Nanobody replacements against a hemerythrin-like protein from Yinghuangia

The target, a hemerythrin-like domain-containing protein from Yinghuangia: MEDVMATAEIRAIVESAARHADIDKALAEVQRKVAVDGGGARVGEAVGDLAAVLRADADHECRRIYPAVRRNVTGGCQLVAHGLRAHSYLSRCLDELAACPPHAPQYGTLLGNLRVAFRDHRSDHEERLFVRLRGACRGERRRSPSGQAGIPAPRAA

The starting nanobody (VHH): QVQLQESGGGLVQAGGSLRLSCATSTHSSSIIAMAWFRQAPGKEREFVAVLLWSDGPTDYANSVKNRFTISRDNAKNTVYLQMNSLKPEDTAVYYCAAIFPTDGNGRTFMEINWGQGTQVTVSS

Predicted starting complex, target first:
Amino acid sequence: MEDVMATAEIRAIVESAARHADIDKALAEVQRKVAVDGGGARVGEAVGDLAAVLRADADHECRRIYPAVRRNVTGGCQLVAHGLRAHSYLSRCLDELAACPPHAPQYGTLLGNLRVAFRDHRSDHEERLFVRLRGACRGERRRSPSGQAGIPAPRAA
Amino acid sequence: QVQLQESGGGLVQAGGSLRLSCATSTHSSSIIAMAWFRQAPGKEREFVAVLLWSDGPTDYANSVKNRFTISRDNAKNTVYLQMNSLKPEDTAVYYCAAIFPTDGNGRTFMEINWGQGTQVTVSS
Repeated sequence: MEDVMATAEIRAIVESAARHADIDKALAEVQRKVAVDGGGARVGEAVGDLAAVLRADADHECRRIYPAVRRNVTGGCQLVAHGLRAHSYLSRCLDELAACPPHAPQYGTLLGNLRVAFRDHRSDHEERLFVRLRGACRGERRRSPSGQAGIPAPRAA
Repeated sequence: QVQLQESGGGLVQAGGSLRLSCATSTHSSSIIAMAWFRQAPGKEREFVAVLLWSDGPTDYANSVKNRFTISRDNAKNTVYLQMNSLKPEDTAVYYCAAIFPTDGNGRTFMEINWGQGTQVTVSS
């Protein structure tokens, strides 16, 4: 049981990190297409590819990462809520970018906003949420059977 | 920084076997896990296998279960992917990944480094 849970958790983390790397590549590709094509149809294709990988990442995190965080991490519900807000914000940034003509003066700002939003999301997960989940699954967070008081995660009403 | 060096790819007939290797730099003793991913043309990079470094447990994608085995050399920081009963659908670039903690200003991070990839082509 322990080995299966730890292995499944590590697999989900590694799969999420792979998607994050693919999103960074897709963001860089949009940036590159804007610089080369000056707002041609190939920018639209690159934005479409970016949208697909962003949606896959959000879906994977909601299905495979966040349930484990809620169950196993002290304060996990708040970490998940923060991640879900980041997903919503990323979706809005993406919608704004996709709706903006690539030659419009604000396009660079919209792309920059999306890049910053994703960098923040990636950092929050890879530097905090995944670390916390990994620690909880390796038994860093031992609850009560040993007599050592672990403080239960609060339940908000 | 962990550096990854993959080898062992090549051309093989369906039903054949290949063994991939991924060597890590000798400077990291705190690797959490190592994994293999693959990417076929026009597809997303997909998970193949993972091995937890300290404990040894493994997990596999369903599509490769019972055909592929991830393992490590106890004397080296090297992971292997033994691929048996290869199918044309296994044709892809195979990537090694290492998951490790890193320190920055007194904080511990999880970092994932990727290899450059090695091509596996399975002919029918």

The site lay on two helical stretches of the target, Thr7 to Asp22 and Arg122 to Arg134. It combined nonpolar residues, including Ile10, Ile13, Val14, Phe130 and Val131, with charged ones such as Arg11, Glu126 and Glu127. The starting nanobody met this surface with its three CDR loops and several framework residues. Numbering is sequential along each chain and follows no antibody scheme. All structures and binding effects described here were predicted by computation, not measured.

Candidate 1. The CDR2 replacements P57T and D59L together ranked far worse than the starting design. Binder Pro57 had rested against target Asp3, while binder Asp59 had touched target Thr7 and formed a salt bridge with Arg11. The candidate could not be placed reliably, so its contacts were unknown. Leucine cannot pair with arginine's charge, a plausible cost, but the two replacements were not separated. The starting design remained the parent sequence.

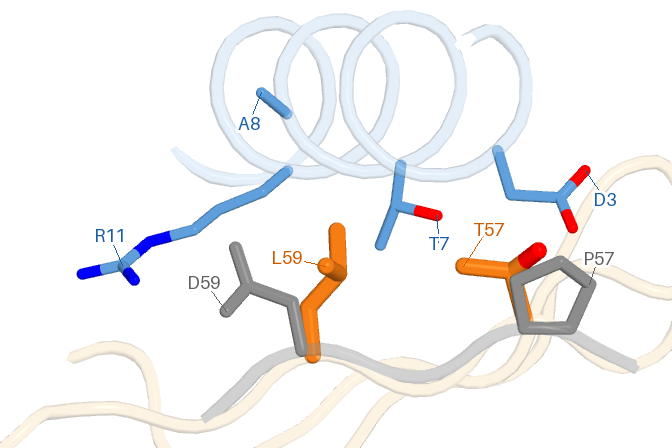
D59L and P57T laid onto the earlier pose near target Asp3, Thr7 and Arg11, with old side chains gray, new ones orange and target residues blue. In every panel, a dashed line is a polar contact in that particular model; the text goes by what most predictions agree on, which may be fewer bonds.

Candidate 2. With S54N in CDR2, the design ranked about level with the parent sequence. Binder Ser54 had only grazed target Arg138, and asparagine found no lasting partner. Exchanging small polar side chains at the rim apparently mattered little, and Ser54 stayed.

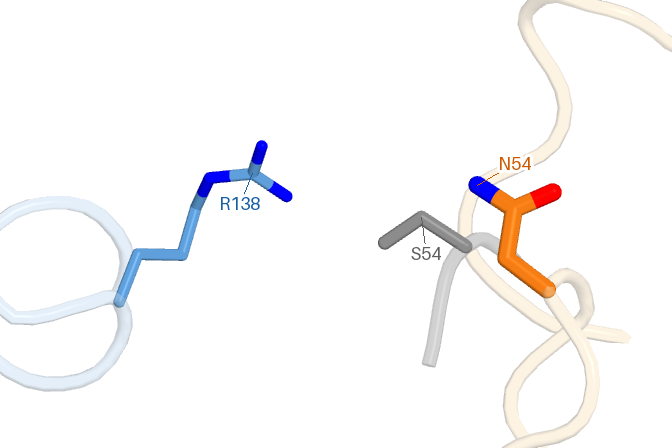
S54N beside target Arg138.

Candidate 3. L52V, also in CDR2, ranked better and became the parent sequence. Leucine and valine both lay against target Ile10. Nearby, binder Pro57 gained contact with target Thr7, and binder Asp59 left Thr7 to lie against its salt-bridge partner, Arg11. The shorter side chain may have let the loop settle more comfortably while preserving the hydrophobic contact.

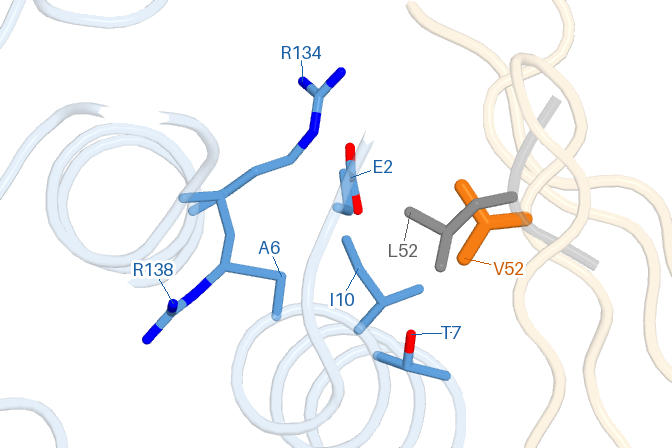
L52V with target Thr7, Ile10 and Arg134.

Candidate 4. Combining I32V in CDR1 with R107Y in CDR3 gave a design that ranked worse. Binder Ile32 had leaned on target Arg134, whereas valine kept no consistent contact. Binder Arg107 had barely reached target Glu127; tyrosine instead hydrogen-bonded to target Asp120 and lay against Ser123. The pose shifted, so the new contacts may have come at the expense of the overall fit. Neither replacement could be blamed alone, and both were dropped.

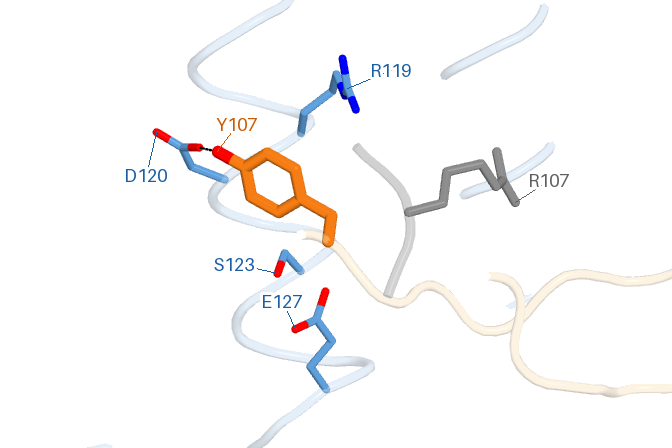
R107Y near target Asp120, Ser123 and Glu127, with the old binder laid onto the new pose.

Candidate 5. The single CDR2 replacement D59K ranked far worse than the parent sequence. Binder Asp59 had been salt-bridged to target Arg11, and with lysine there the nanobody had no dependable placement. Reversing the charge probably turned attraction into repulsion. This supported the idea that losing the acid had also hurt candidate 1, and Asp59 was retained.

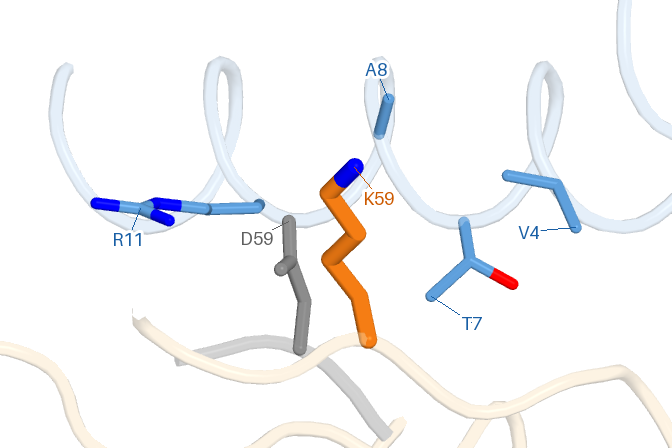
D59K with target Thr7, Ala8 and Arg11.

Candidate 6. F109L in CDR3 left the ranking essentially unchanged. Binder Phe109 had contacted target Val131, while leucine sat against target Glu127, and binder Phe37 lost touch with target Glu15. The aromatic ring seemed dispensable, but a smaller nonpolar group offered no advantage and was not adopted.

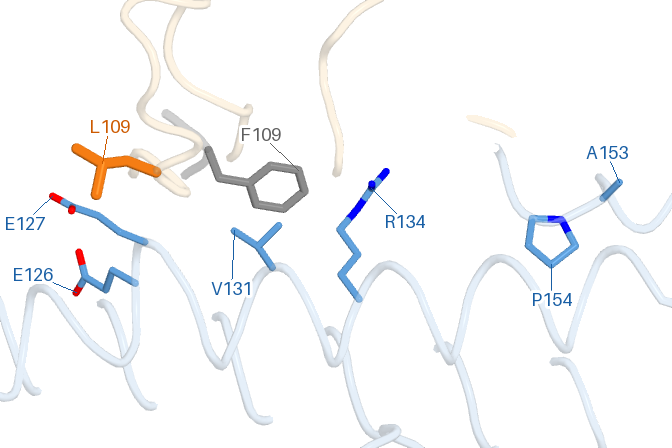
F109L among target Glu126, Glu127 and Val131.

Candidate 7. A design carrying P57R and D59R in CDR2 ranked far worse. Binder position 57 exchanged its contact with target Thr7 for a hydrogen bond to the backbone of Asp3. Binder Arg59 spread across target Thr7, Ala8 and Arg11, putting a positive charge beside Arg11 where the salt bridge had been. Arg57 may have contributed, but the result fitted the other losses of Asp59 and suggested that broader contact could not make up for mismatched charge. The parent sequence stood.

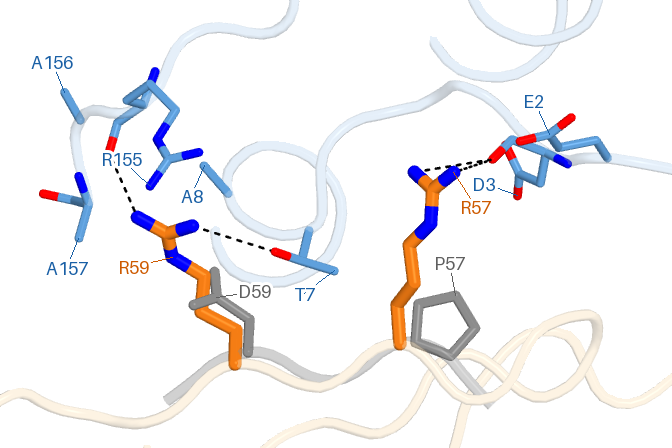
D59R and P57R near target Asp3, Thr7 and Ala8.

Candidate 8. The CDR1 replacement A33L ranked worse and was set aside. Binder Ala33 had just brushed target Ile10, and leucine reached both Ile10 and Val14. The pose moved, however. Binder Met110 gained contact with target Glu126, but binder Asp59 lost its salt bridge to target Arg11, and binder Phe37 parted from target Glu15. The added bulk seemed to fill a hydrophobic spot at the price of displacing a more valuable interaction.

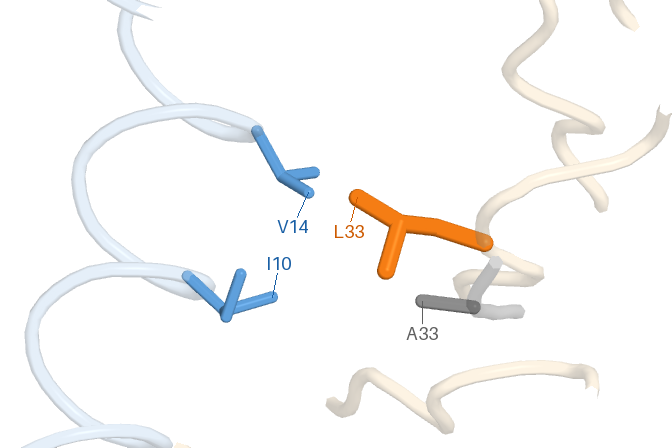
A33L facing target Ile10 and Val14.

Candidate 9. V52Y and T58Q, made together in CDR2, ranked worse than the parent sequence. Binder Tyr52 kept valine's contact with target Ile10 and extended to Arg134, while position 58 only skimmed target Thr7 with either side chain. The pose shifted, and binder Phe37 lost target Glu15. Taken with the gain from leucine to valine, this suggested limited room at position 52, although the tyrosine was not tested alone. Neither replacement was kept.

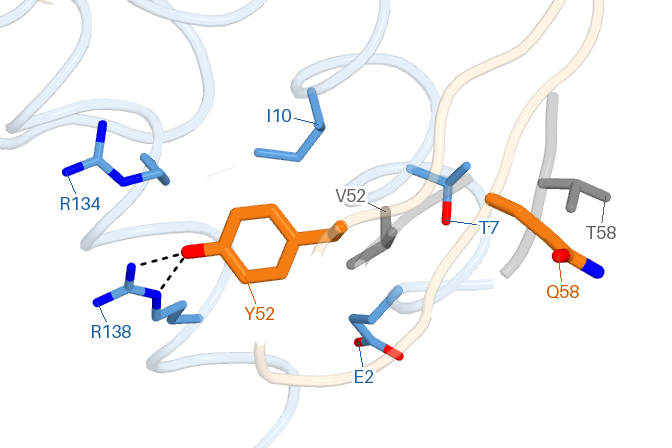
V52Y and T58Q with target Thr7, Ile10 and Arg134.

Candidate 10. F109R in CDR3 ranked far better and was carried forward as the parent sequence. Where phenylalanine had touched target Val131, binder Arg109 lay along target Glu126 and Glu127 and formed salt bridges with both. Binder Met110 gained a backbone-to-backbone hydrogen bond with Glu126, and binder Ile112 reached target Ala18. Since leucine had made no real difference here, charge pairing was the likely source of the gain. It apparently outweighed both the nearby positive charge of target Arg122 and the lost contact between binder Phe37 and target Glu15.

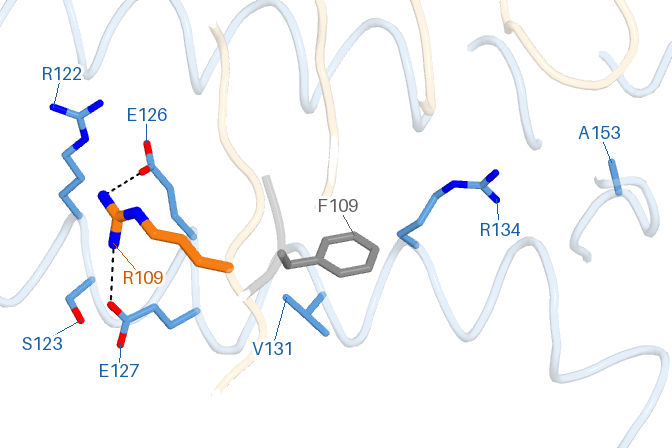
F109R among target Arg122, Glu126, Glu127 and Val131.

Candidate 11. With the CDR3 pair I99N and R109G, the design ranked far worse. Binder Asn99 still met target Val14, as isoleucine had, but offered a polar amide to a nonpolar side chain. Binder Gly109 made only glancing contact, and the salt bridges to target Glu126 and Glu127 were gone. Their loss probably explained much of the fall, though the share due to Asn99 was unknown. Ile99 and Arg109 stayed.

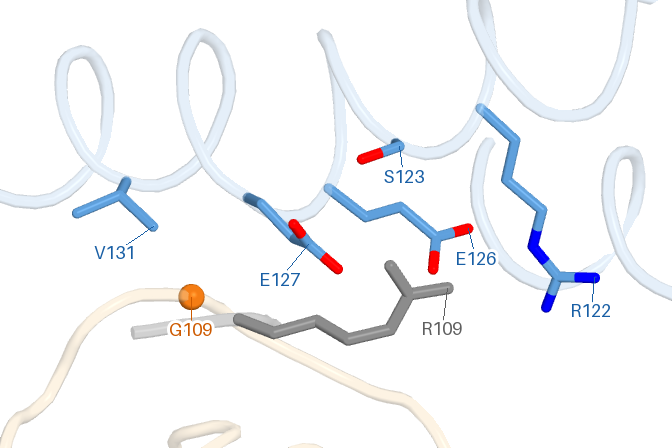
R109G near target Arg122, Glu126 and Glu127.

Candidate 12. Pairing I32V in CDR1 with I112L in CDR3 produced a design that ranked better, and both entered the parent sequence. This time binder Val32 preserved the contact with target Arg134. Binder Leu112 kept isoleucine's contacts with target Ala17 and Ala18 and added Val14, although binder Glu111 now sat near the like charge of target Glu126. Leucine's different branching may have covered the nonpolar helix face more fully, but neither replacement was isolated.

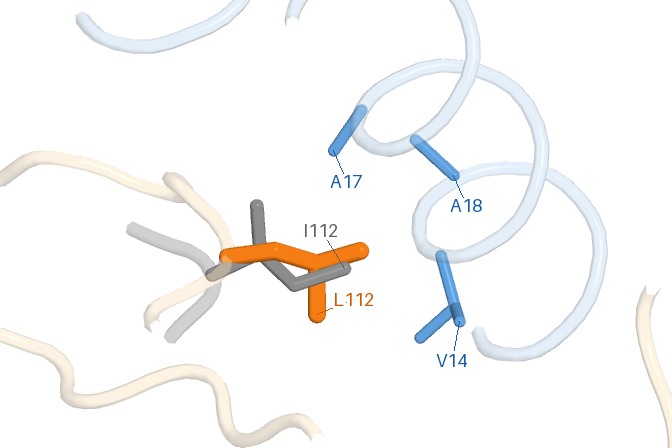
I112L beside target Val14, Ala17 and Ala18.

Candidate 13. P57D in CDR2 ranked about the same as the parent sequence. Aspartate maintained proline's contact with target Thr7 and added a hydrogen bond to it. That bond may only have repaid the cost of taking water away from the polar groups. Pro57 was retained.

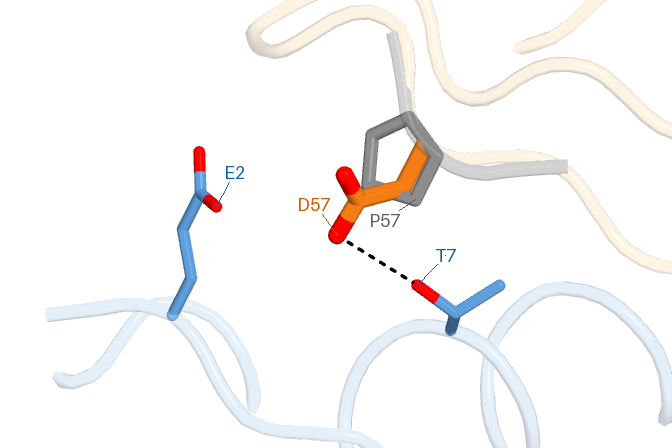
P57D with target Glu2 and Thr7.

Candidate 14. Together, T108E and M110F in CDR3 ranked worse and were not taken up. Binder Glu108 touched target Val131, as threonine had. Binder Phe110 reproduced methionine's contacts with target Ile13, Phe130, Val131 and Arg134, along with the backbone hydrogen bond to Glu126. The contacts did not explain the decline.

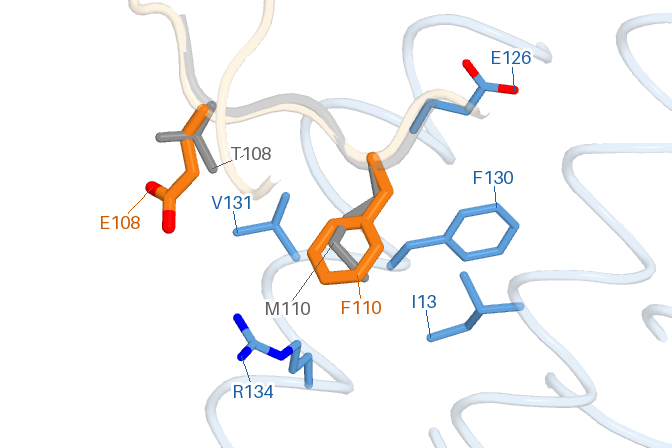
M110F and T108E near target Ile13, Phe130 and Val131.

Candidate 15. G104Y with T108E, both in CDR3, ranked neither better nor worse to any clear degree. Binder Gly104 had no stable partner, tyrosine only grazed target Glu127, and Glu108 stayed on target Val131. Binder Val32 gained target Ile10, and binder Glu111 was no longer close to target Glu126, but binder Met110 and Leu112 lost target Ile13 and Val14, respectively. These small changes may have cancelled, and the parent sequence was unchanged.

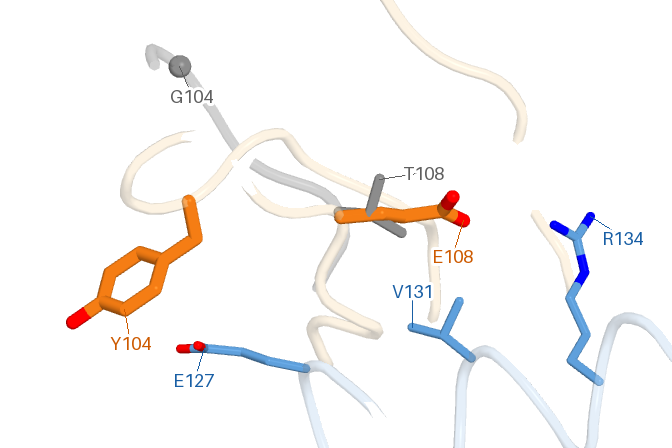
T108E and G104Y with target Glu127, Val131 and Arg134.

Candidate 16. S29E in CDR1 plus M110F in CDR3 ranked on a par with the parent sequence. Binder position 29 had no persistent contact before or after. Binder Phe110 kept the backbone bond to target Glu126 and methionine's other contacts except Ile13, while binder Val32 lost target Arg134. The ring appeared tolerable in this combination, but neither replacement was adopted.

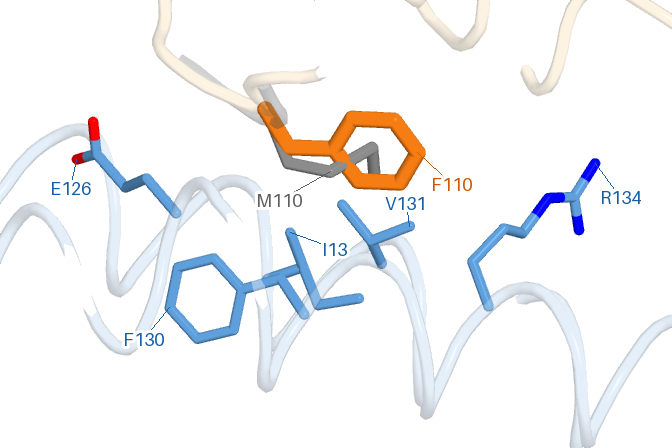
M110F among target Ile13, Glu126, Phe130 and Val131.

Candidate 17. The CDR3 replacements P101F and M110F ranked worse, leaving the parent sequence in place. Binder Pro101 had scarcely met target Arg134, whereas Phe101 covered target Phe130, Val131 and Arg134. Binder Phe110 kept its backbone bond but lay against target Ile13, Ala17, Glu126 and Phe130, away from Val131 and Arg134. Binder Arg109 lay less closely against Glu126, and binder Val52 lost target Thr7. The two rings may have competed for a patch that methionine had already covered.

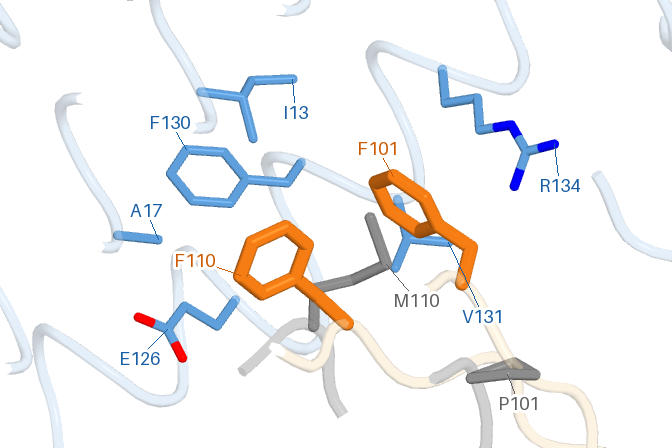
M110F and P101F near target Ile13, Ala17, Phe130 and Arg134.

The best design overall was candidate 12, which carried I32V, L52V, F109R and I112L. It ranked far better than the start, and its interface was predicted with confidence.

Its sequence: QVQLQESGGGLVQAGGSLRLSCATSTHSSSIVAMAWFRQAPGKEREFVAVLVWSDGPTDYANSVKNRFTISRDNAKNTVYLQMNSLKPEDTAVYYCAAIFPTDGNGRTRMELNWGQGTQVTVSS

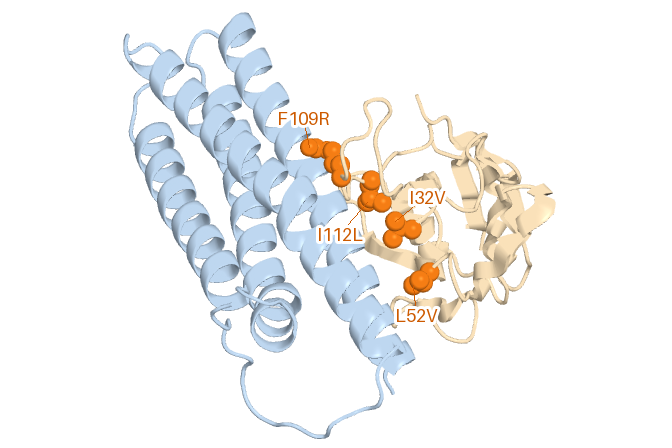
The whole final complex, with the target pale blue, the binder pale orange and the side chains that differ from the start as orange spheres.

Against this target, the predictions favored a nonpolar center flanked by matched charges. On one side, they favored an acid at binder position 59, paired with target Arg11. On the other, they favored arginine at 109, paired with target Glu126 and Glu127. In the final model, binder Arg45, Arg107 and Glu111 added salt bridges to target Asp22, Glu127 and Arg122, respectively.

Between these anchors, the predictions favored hydrophobic side chains of moderate size: binder Val52 on target Ile10, Ile99 and Leu112 around target Val14, and Met110 across target Ile13, Phe130 and Val131, with its backbone bonded to Glu126. Binder Val32 met target Arg134, and the framework aromatics Phe37, Phe47 and Trp114, which were never varied, lined the first target helix.

The predictions argued most strongly against removing or reversing the charge at binder position 59, and against giving up Arg109 and Ile99 together. They also disfavored designs with extra bulk at 33 or 52, or with rings at both 101 and 110, and phenylalanine at 110 never came with a gain. Added contacts alone did not ensure better predicted binding, particularly when they shifted the pose or cost a charge pair.